The target is the ribonuclease VapC from Actinomycetes, a member of a family of bacterial toxins that cleave RNA. The binder is a nanobody of 112 residues, numbered sequentially along its chain, as is the target.

Target sequence: MTLVDVGVWLAAVWGKHQHHEVAATWIDEHPGNLLFCRVTQTGLLRLLSNPSVMGSDVVTRSGAWRVFDQLLEDERISWVDEPMELEGVFRAVSAREDNSHKLWTDDYLAAFAQTASVELATLDRKLAARYPSVQVVTLGTGAH

Starting nanobody: EVQLVESGGGLVQAGGSLRLSCVASGITFFGTRRAWYRQPPGNERDWVATISGRRTKYADSVKGRFTVSRDNAKNTLYLQMNSLEPEDTATYYCWDDVYRIWGQGTLVTVSS

Predicted complex (target, then binder):
């Protein structure tokens, strides 16, 4: 079971994304279940409906929902609720003595993956080192 | 602006084959639904085949004879039509369910 980061979902679904081939191939060949949570669902919906991200390929918010719903037609892909114990783990990974305001989503997804005992798939090469208690799968670096 | 452009239609004898193409000028969303429809002369537009992610579905009238596929790198949807019959004569349209748009159509005529 693998929780998939928004960046991987966007790359997989959008043919003009610079990492499309890597992400789409990885999703297509993955042998296990691929998970959305509320944060990755809303993140994907937001990016697909953002013309600064998508340019002329932007979809309406209804279109973004159609992309999400059609992804879930694959039996390997599902949406999962937040684990009951998440907050304790989230506080433990995020209550740091810095002002790194861009890490909140990464901390949340790492805490989710740790609490649910699932892998976290990402295109961000820095995630694995930042969260040693989480089994991070980094796409595009050789999956050994 | 996203557009769909069908090609590959023409005149073919019964029992023959054709391959239709639908090129999108915008984006291919992997895992999303695209479809072929057809409109016989003087009739309504009928569903033919759908591809969604890795899944394909076909109307009973074409099952076993037609194959839908796509090439995401070329943003192109295909319809391979084999064992064509005169009742397959129609204008064939491509449909994208995310953008909810139609192509302009390509005419297929099957002569007896």
């Amino acid at each position: 079971m693998t929780l998939v980061d928004v960046g991987v979902w966007l790359a997989a679904v959008w043919g003009k994304h610079q990492h499309h081939e890597v992400a789409a191939t990885w999703i297509d060949e993955h042998p296990g279940n691929l998970l959305f949570c509320r944060v990755t669902q809303t993140g994907l919906l937001r990016l697909l409906s953002n013309p600064s991200v998508m340019g002329s390929d932007v979809v309406t918010r209804s279109g973004a929902w159609r992309v999400f719903d059609q992804l879930l037609e694959d039996e390997r892909i599902s949406w999962v609720d937040e684990p009951m114990e998440l907050e304790g783990v989230f506080r433990a990974v995020s209550a740091r003595e810095d002002n790194s305001h861009k890490l909140w989503t990464d901390d949340y997804l790492a805490a989710f993956a740790q609490t649910a005992s699932v892998e976290l798939a990402t295109l961000d090469r820095k995630l694995a080192a930042r969260y040693p208690s989480v089994q991070v799968v980094t796409l595009g670096t050789g999956a050994h | 602006e996203v557009q769909l452009v069908e090609s590959g239609g023409g005149l073919v004898q019964a029992g023959g084959s054709l391959r239709l193409s639908c090129v999108a000028s915008g984006i291919t969303f992997f895992g999303t639904r695209r479809a072929w429809y057809r409109q016989p002369p003087g009739n309504e537009r009928d569903w033919v085949a759908t591809i969604s992610g890795r899944r394909t579905k076909y109307a009973d009238s074409v099952k076993g004879r037609f194959t839908v596929s796509r090439d995401n790198a070329k943003n192109t949807l295909y319809l391979q039509m084999n064992s064509l019959e005169p009742e397959d004569t129609a204008t064939y349209y491509c449909w994208d369910d995310v953008y909810r748009i139609w192509g302009q159509g390509t005419l297929v005529t099957v002569s007896s």

The site on the target combined a nonpolar patch (Val13, Leu48, Met54, Val59, Val67), a loop from Trp14 to Lys16, and a polar helix face bearing Arg66, Gln70 and Glu73. Acidic residues such as Asp28, Asp57 and Glu75 lay around it. All structures and binding outcomes described here were computed, not measured.

The first variant, F29L/G31L in CDR1, was predicted to bind about as well as the starting design. The binder's Phe29 had spread across the nonpolar patch, whereas Leu29 packed only on the target's Val13 and Trp14. Leu31 added packing on the target's Ala12 and Leu71, perhaps offsetting that loss. The starting design remained the current lead.

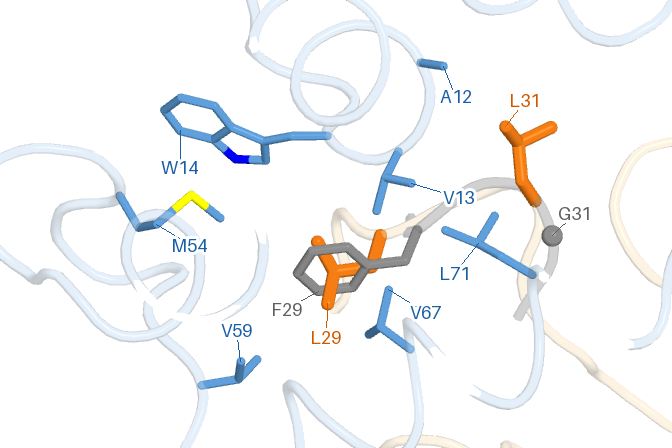
F29L/G31L near the target's Ala12, Val13, Trp14 and Leu71, with old side chains gray, new ones orange and target residues blue. Throughout, dashed lines are the polar contacts of just the one model drawn; the description keeps to bonds found in a majority of the models.

T32L/R33Q, also in CDR1, was neutral for predicted binding and was not kept. Gln33 retained a hydrogen bond involving the backbone with the target's Gln70, but lacked the salt bridge from Arg33 to the target's Glu73. Leu32 packed on Gln70 as well as the target's Val67, which may have compensated.

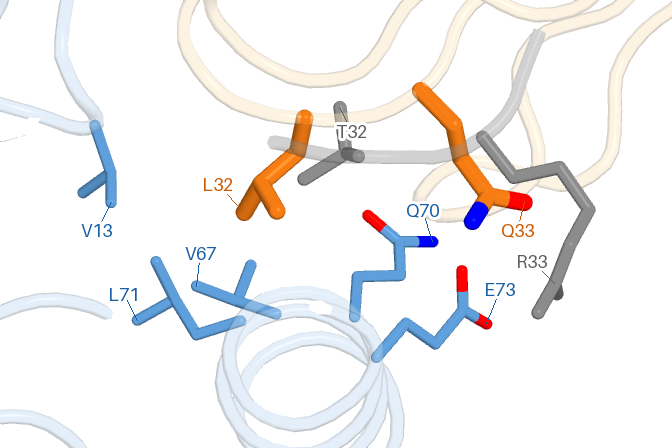
T32L/R33Q beside the target's Val67, Gln70 and Glu73.

In the T28Y variant, the binder's modelled hold on the target was stronger. Thr28 in CDR1 had only grazed the target's Val13 and Gly15, while Tyr28 made a backbone-to-backbone hydrogen bond with Gly15. Because that bond uses no side-chain atoms, the swap probably helped by reseating the loop. This variant became the current lead.

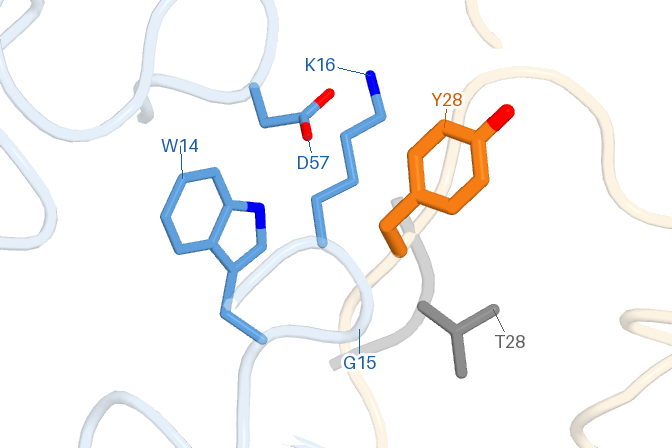
T28Y beside the target's Trp14, Gly15, Lys16 and Asp57.

Set against the new lead, G31E/R33K showed inferior predicted binding. Lys33 preserved the contacts of Arg33, and Glu31 found no steady partner. The binder's Phe29 slipped off the target's Val13, so replacing the flexible glycine may have disturbed CDR1.

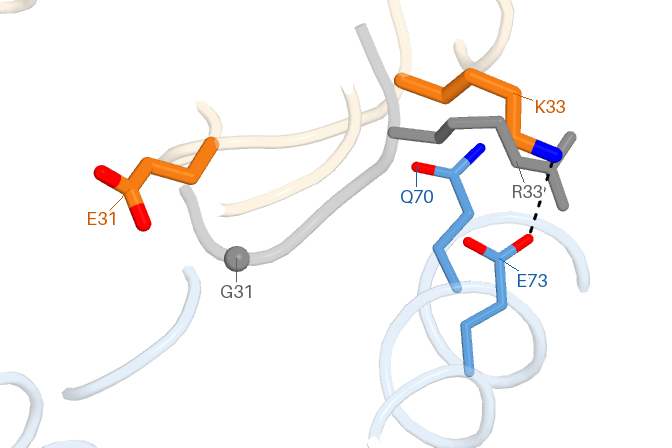
G31E/R33K near the target's Gln70 and Glu73.

R33S/R54V was computed to be highly unfavorable for binding. Ser33 gave up both the packing on the target's Gln70 and the salt bridge to Glu73. In CDR2, Val54 lost the hydrogen bond from Arg54 to the backbone of the target's Asp28. Removing two long, positive side chains from an acidic neighborhood was a plausible cause.

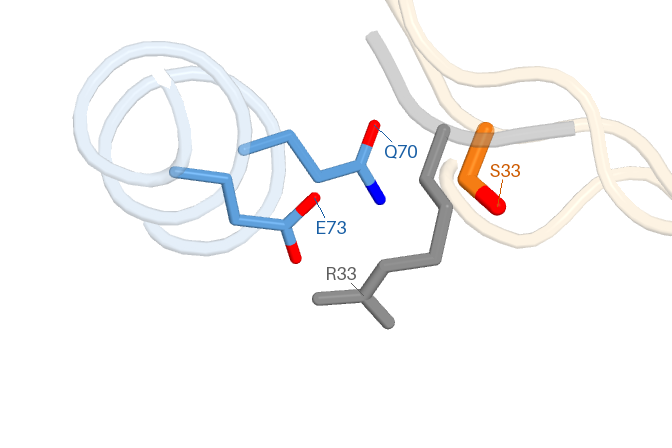
R33S beside the target's Gln70 and Glu73.

With R54N/R100F, the predicted hold was weaker. Asn54 did not reach the target's Asp28. In CDR3, Phe100 still packed on the target's Arg66 and removed a pairing of like charges, but the binder's Asp97 lost a hydrogen bond to the target's Gln70. Any relief from repulsion seems to have been outweighed.

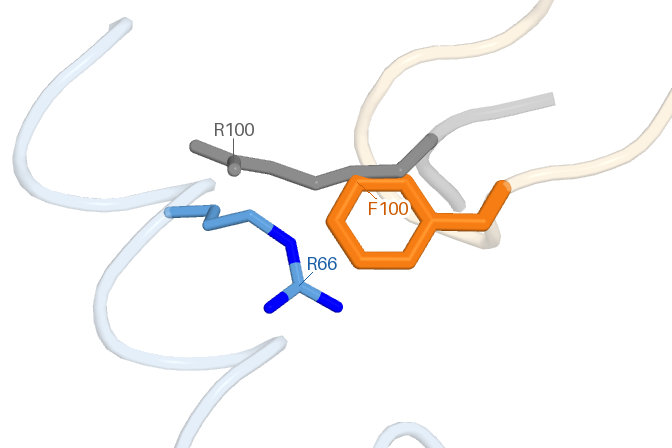
R100F beside the target's Arg66.

The Y28V/V98T variant proved far inferior to the current lead in predicted binding. Tyr28 had bonded to the target's Gly15, and Val98 in CDR3 had packed on the target's Val67. The variant could not be placed reliably on the target, so no new contacts were available to explain the drop.

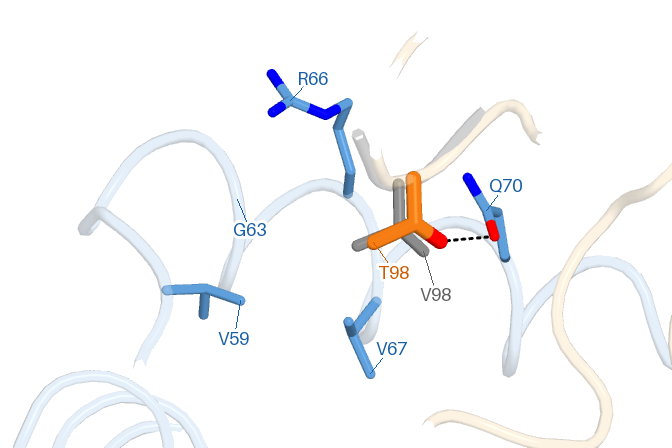
V98T near the target's Val59, Arg66, Val67 and Gln70.

S52K/V98T was unfavorable for modelled binding. In CDR2, Lys52 turned the serine's hydrogen bond with the target's Glu73 into a salt bridge. Thr98, however, traded packing on the target's Val67 for a hydrogen bond to Gln70, while the binder's Arg33 and Asp97 lost theirs to that residue. A hydroxyl at 98 may have competed with a useful network.

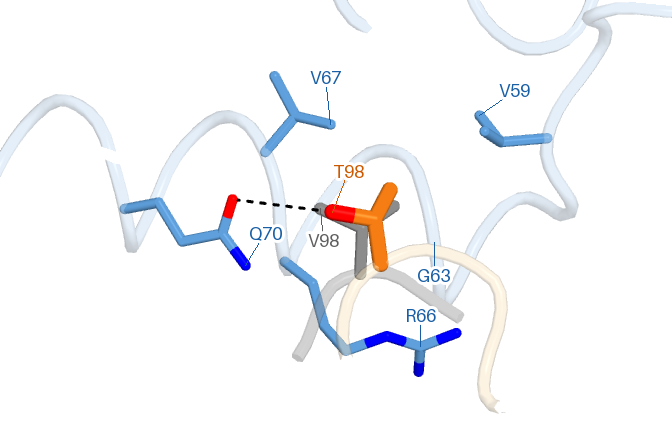
V98T among the target's Arg66, Val67 and Gln70.

In the F30I variant, the computed hold was essentially unchanged, and the lead stood. Phe30 in CDR1 had formed a backbone-to-backbone hydrogen bond with the target's Val13, whereas Ile30 packed on the target's Asp28. Evidently this position did not need an aromatic ring.

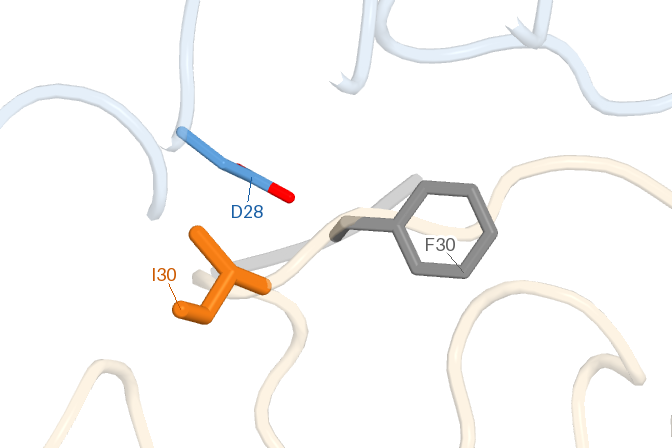
F30I near the target's Asp28, with the old binder laid onto the new pose.

Compared with the current lead, F30R/S52L had superior predicted binding. Arg30 kept the backbone bond to the target's Val13 and packed on His20. Leu52 exchanged a hydrogen bond for packing on the target's Gln70 and Glu73, a reminder that polar side chains also offer carbon surfaces. The binder's Tyr28 gained contact with the target's Asp57 too. Neither swap could be credited alone, and both were carried forward.

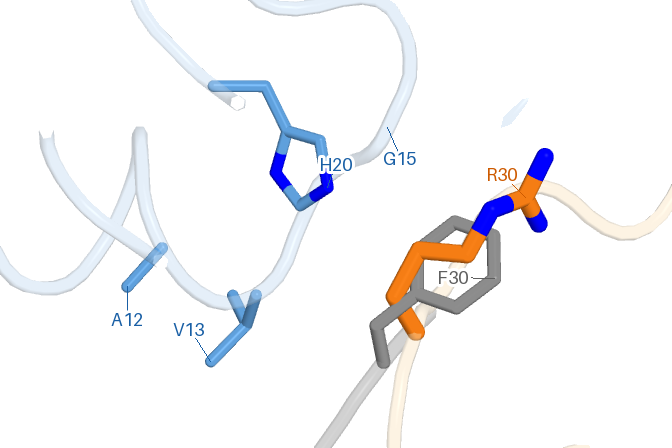
F30R beside the target's Val13, Gly15 and His20.

T32S/R54S was predicted to be unfavorable for binding. Both old side chains had made only faint contact, Thr32 with the target's Gln70 and Arg54 with the target's Asp28. Yet the pose shifted, and the binder's Tyr28 lost the target's Gly15, Lys16 and Asp57. Lightly touching residues may still help to position a binder.

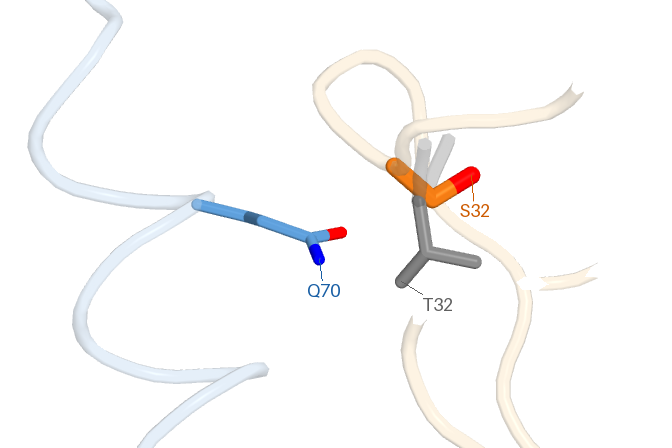
T32S near the target's Gln70.

In the D97N variant, the modelled hold was much weaker. Asn97 in CDR3 kept the backbone hydrogen bond with the target's Arg66 but lost the bond to Gln70, and the binder's Arg33 stopped packing there. Asparagine is nearly the shape of aspartate, so the negative charge, close to Arg66, probably mattered.

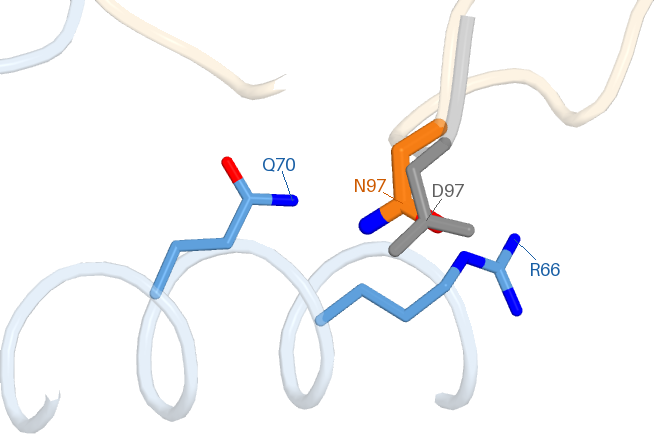
D97N beside the target's Arg66 and Gln70.

Against the current lead, the predicted binding of F29Y/D97Y was far inferior. Tyr29 withdrew from most of the nonpolar patch, where a hydroxyl would be costly to bury, and Tyr97 made no hydrogen bond to the target's Gln70. The pose moved, and the binder's Tyr28 lost its contacts. Since changing Asp97 alone had been so damaging, Tyr29's share was uncertain.

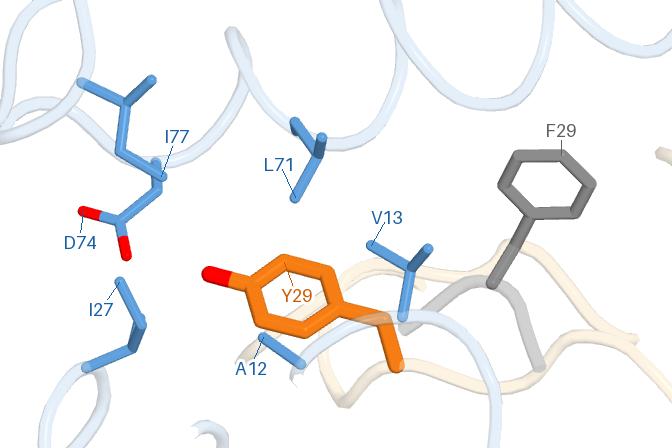
F29Y near the target's Ala12, Val13 and Leu71, with the old binder laid onto the new pose.

Y28N/F29L was favorable for computed binding. Asn28 kept the tyrosine's backbone bond to the target's Gly15 and its packing on Lys16 and Asp57, and its small polar side chain suited a new hydrogen bond to Asp57. Leu29 only brushed the nonpolar patch, while the binder's Val98 gained packing on the target's Gly63. These gains may have outweighed the looser fit at 29. The pair joined Arg30 and Leu52 in the current lead.

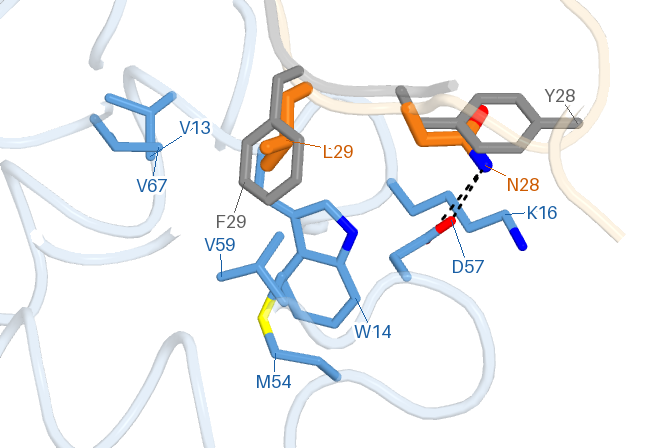
Y28N/F29L near the target's Val13, Lys16, Met54, Asp57 and Val67.

With D97S, the predicted hold was far weaker. Ser97 retained the hydrogen bonds to the target's Arg66 and Gln70, so lost bonds could not explain the result. As with asparagine, the missing negative charge was the likelier reason.

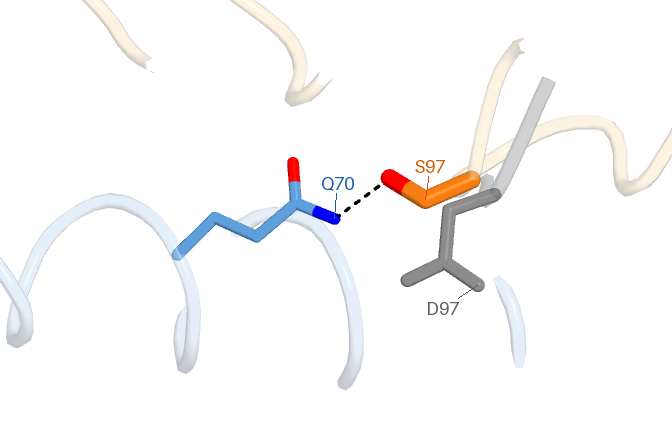
D97S beside the target's Gln70.

The R33L/D97Y variant was also far inferior to the current lead in modelled binding. Leu33 made no steady contact, and Tyr97 merely packed on the target's Arg66, leaving Gln70 without these hydrogen-bonding partners. In a shifted pose, the binder's Arg30 and Arg54 formed salt bridges with the target's Asp28 and Asp74, respectively, but these did not make up the loss.

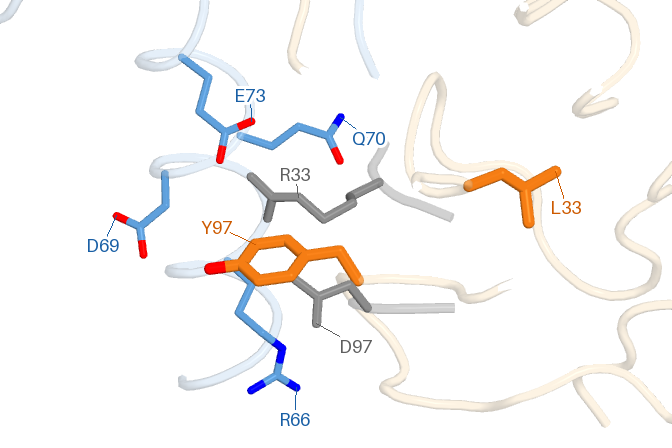
R33L/D97Y near the target's Arg66, Gln70 and Glu73.

L29F/R54D was unfavorable for predicted binding. Phe29 restored close packing on the nonpolar patch, but Asp54 lost the salt bridge from Arg54 to the target's Asp28 and brought negative charge toward an acidic edge. Every variant replacing Arg54 had fared worse, which suggested a role for it, although it was never swapped alone.

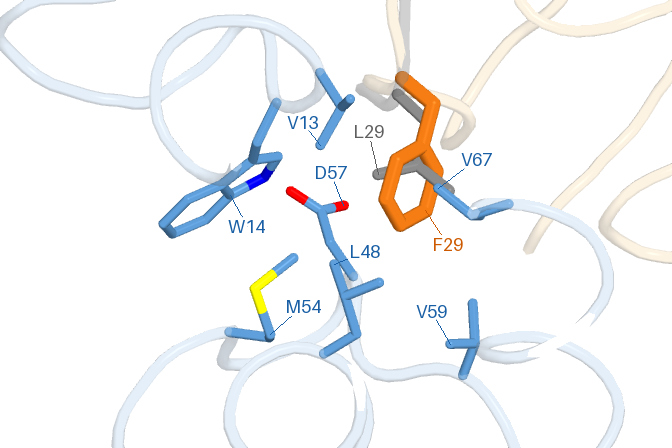
L29F over the target's Val13, Leu48, Met54, Val59 and Val67.

The best design overall carried T28N/F29L/F30R/S52L. It was predicted to bind far better than the start, with a confidently modelled interface.

Final nanobody: EVQLVESGGGLVQAGGSLRLSCVASGINLRGTRRAWYRQPPGNERDWVATILGRRTKYADSVKGRFTVSRDNAKNTLYLQMNSLEPEDTATYYCWDDVYRIWGQGTLVTVSS

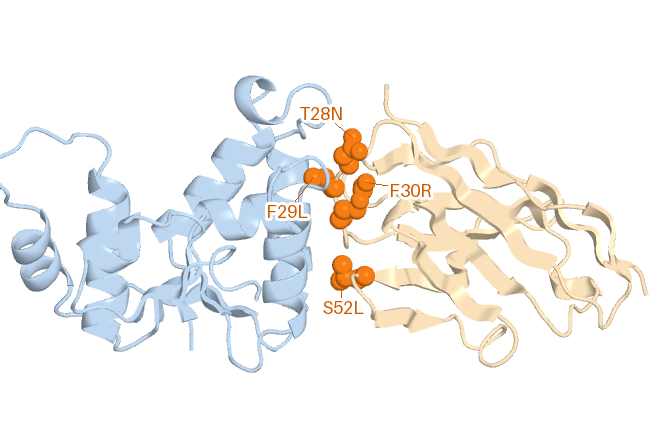
The final complex, with the target pale blue, the binder pale orange and side chains that differ from the start as orange spheres.

For this target, the predictions favored above all an aspartate at binder position 97, facing the target's Arg66 and Gln70. Nonpolar Val98 beside it covered the target's Gly63 and Val67. Positive side chains were favored toward the acidic residues, with Arg33 meeting the target's Glu73 and Arg54 its Asp28, though a variant with Gln33 and Leu32 was tolerated.

In CDR1, the favored design used a small hydrogen-bonding residue at 28 for the target's Asp57, and a long arginine at 30 along the target's Gly15 and His20. Position 29 accepted leucine or phenylalanine, and a leucine at 52 suited the helix face. The predictions argued against removing the charge at 97, and, less firmly because those swaps came in pairs, against threonine at 98 or a shorter, neutral or acidic residue at 54.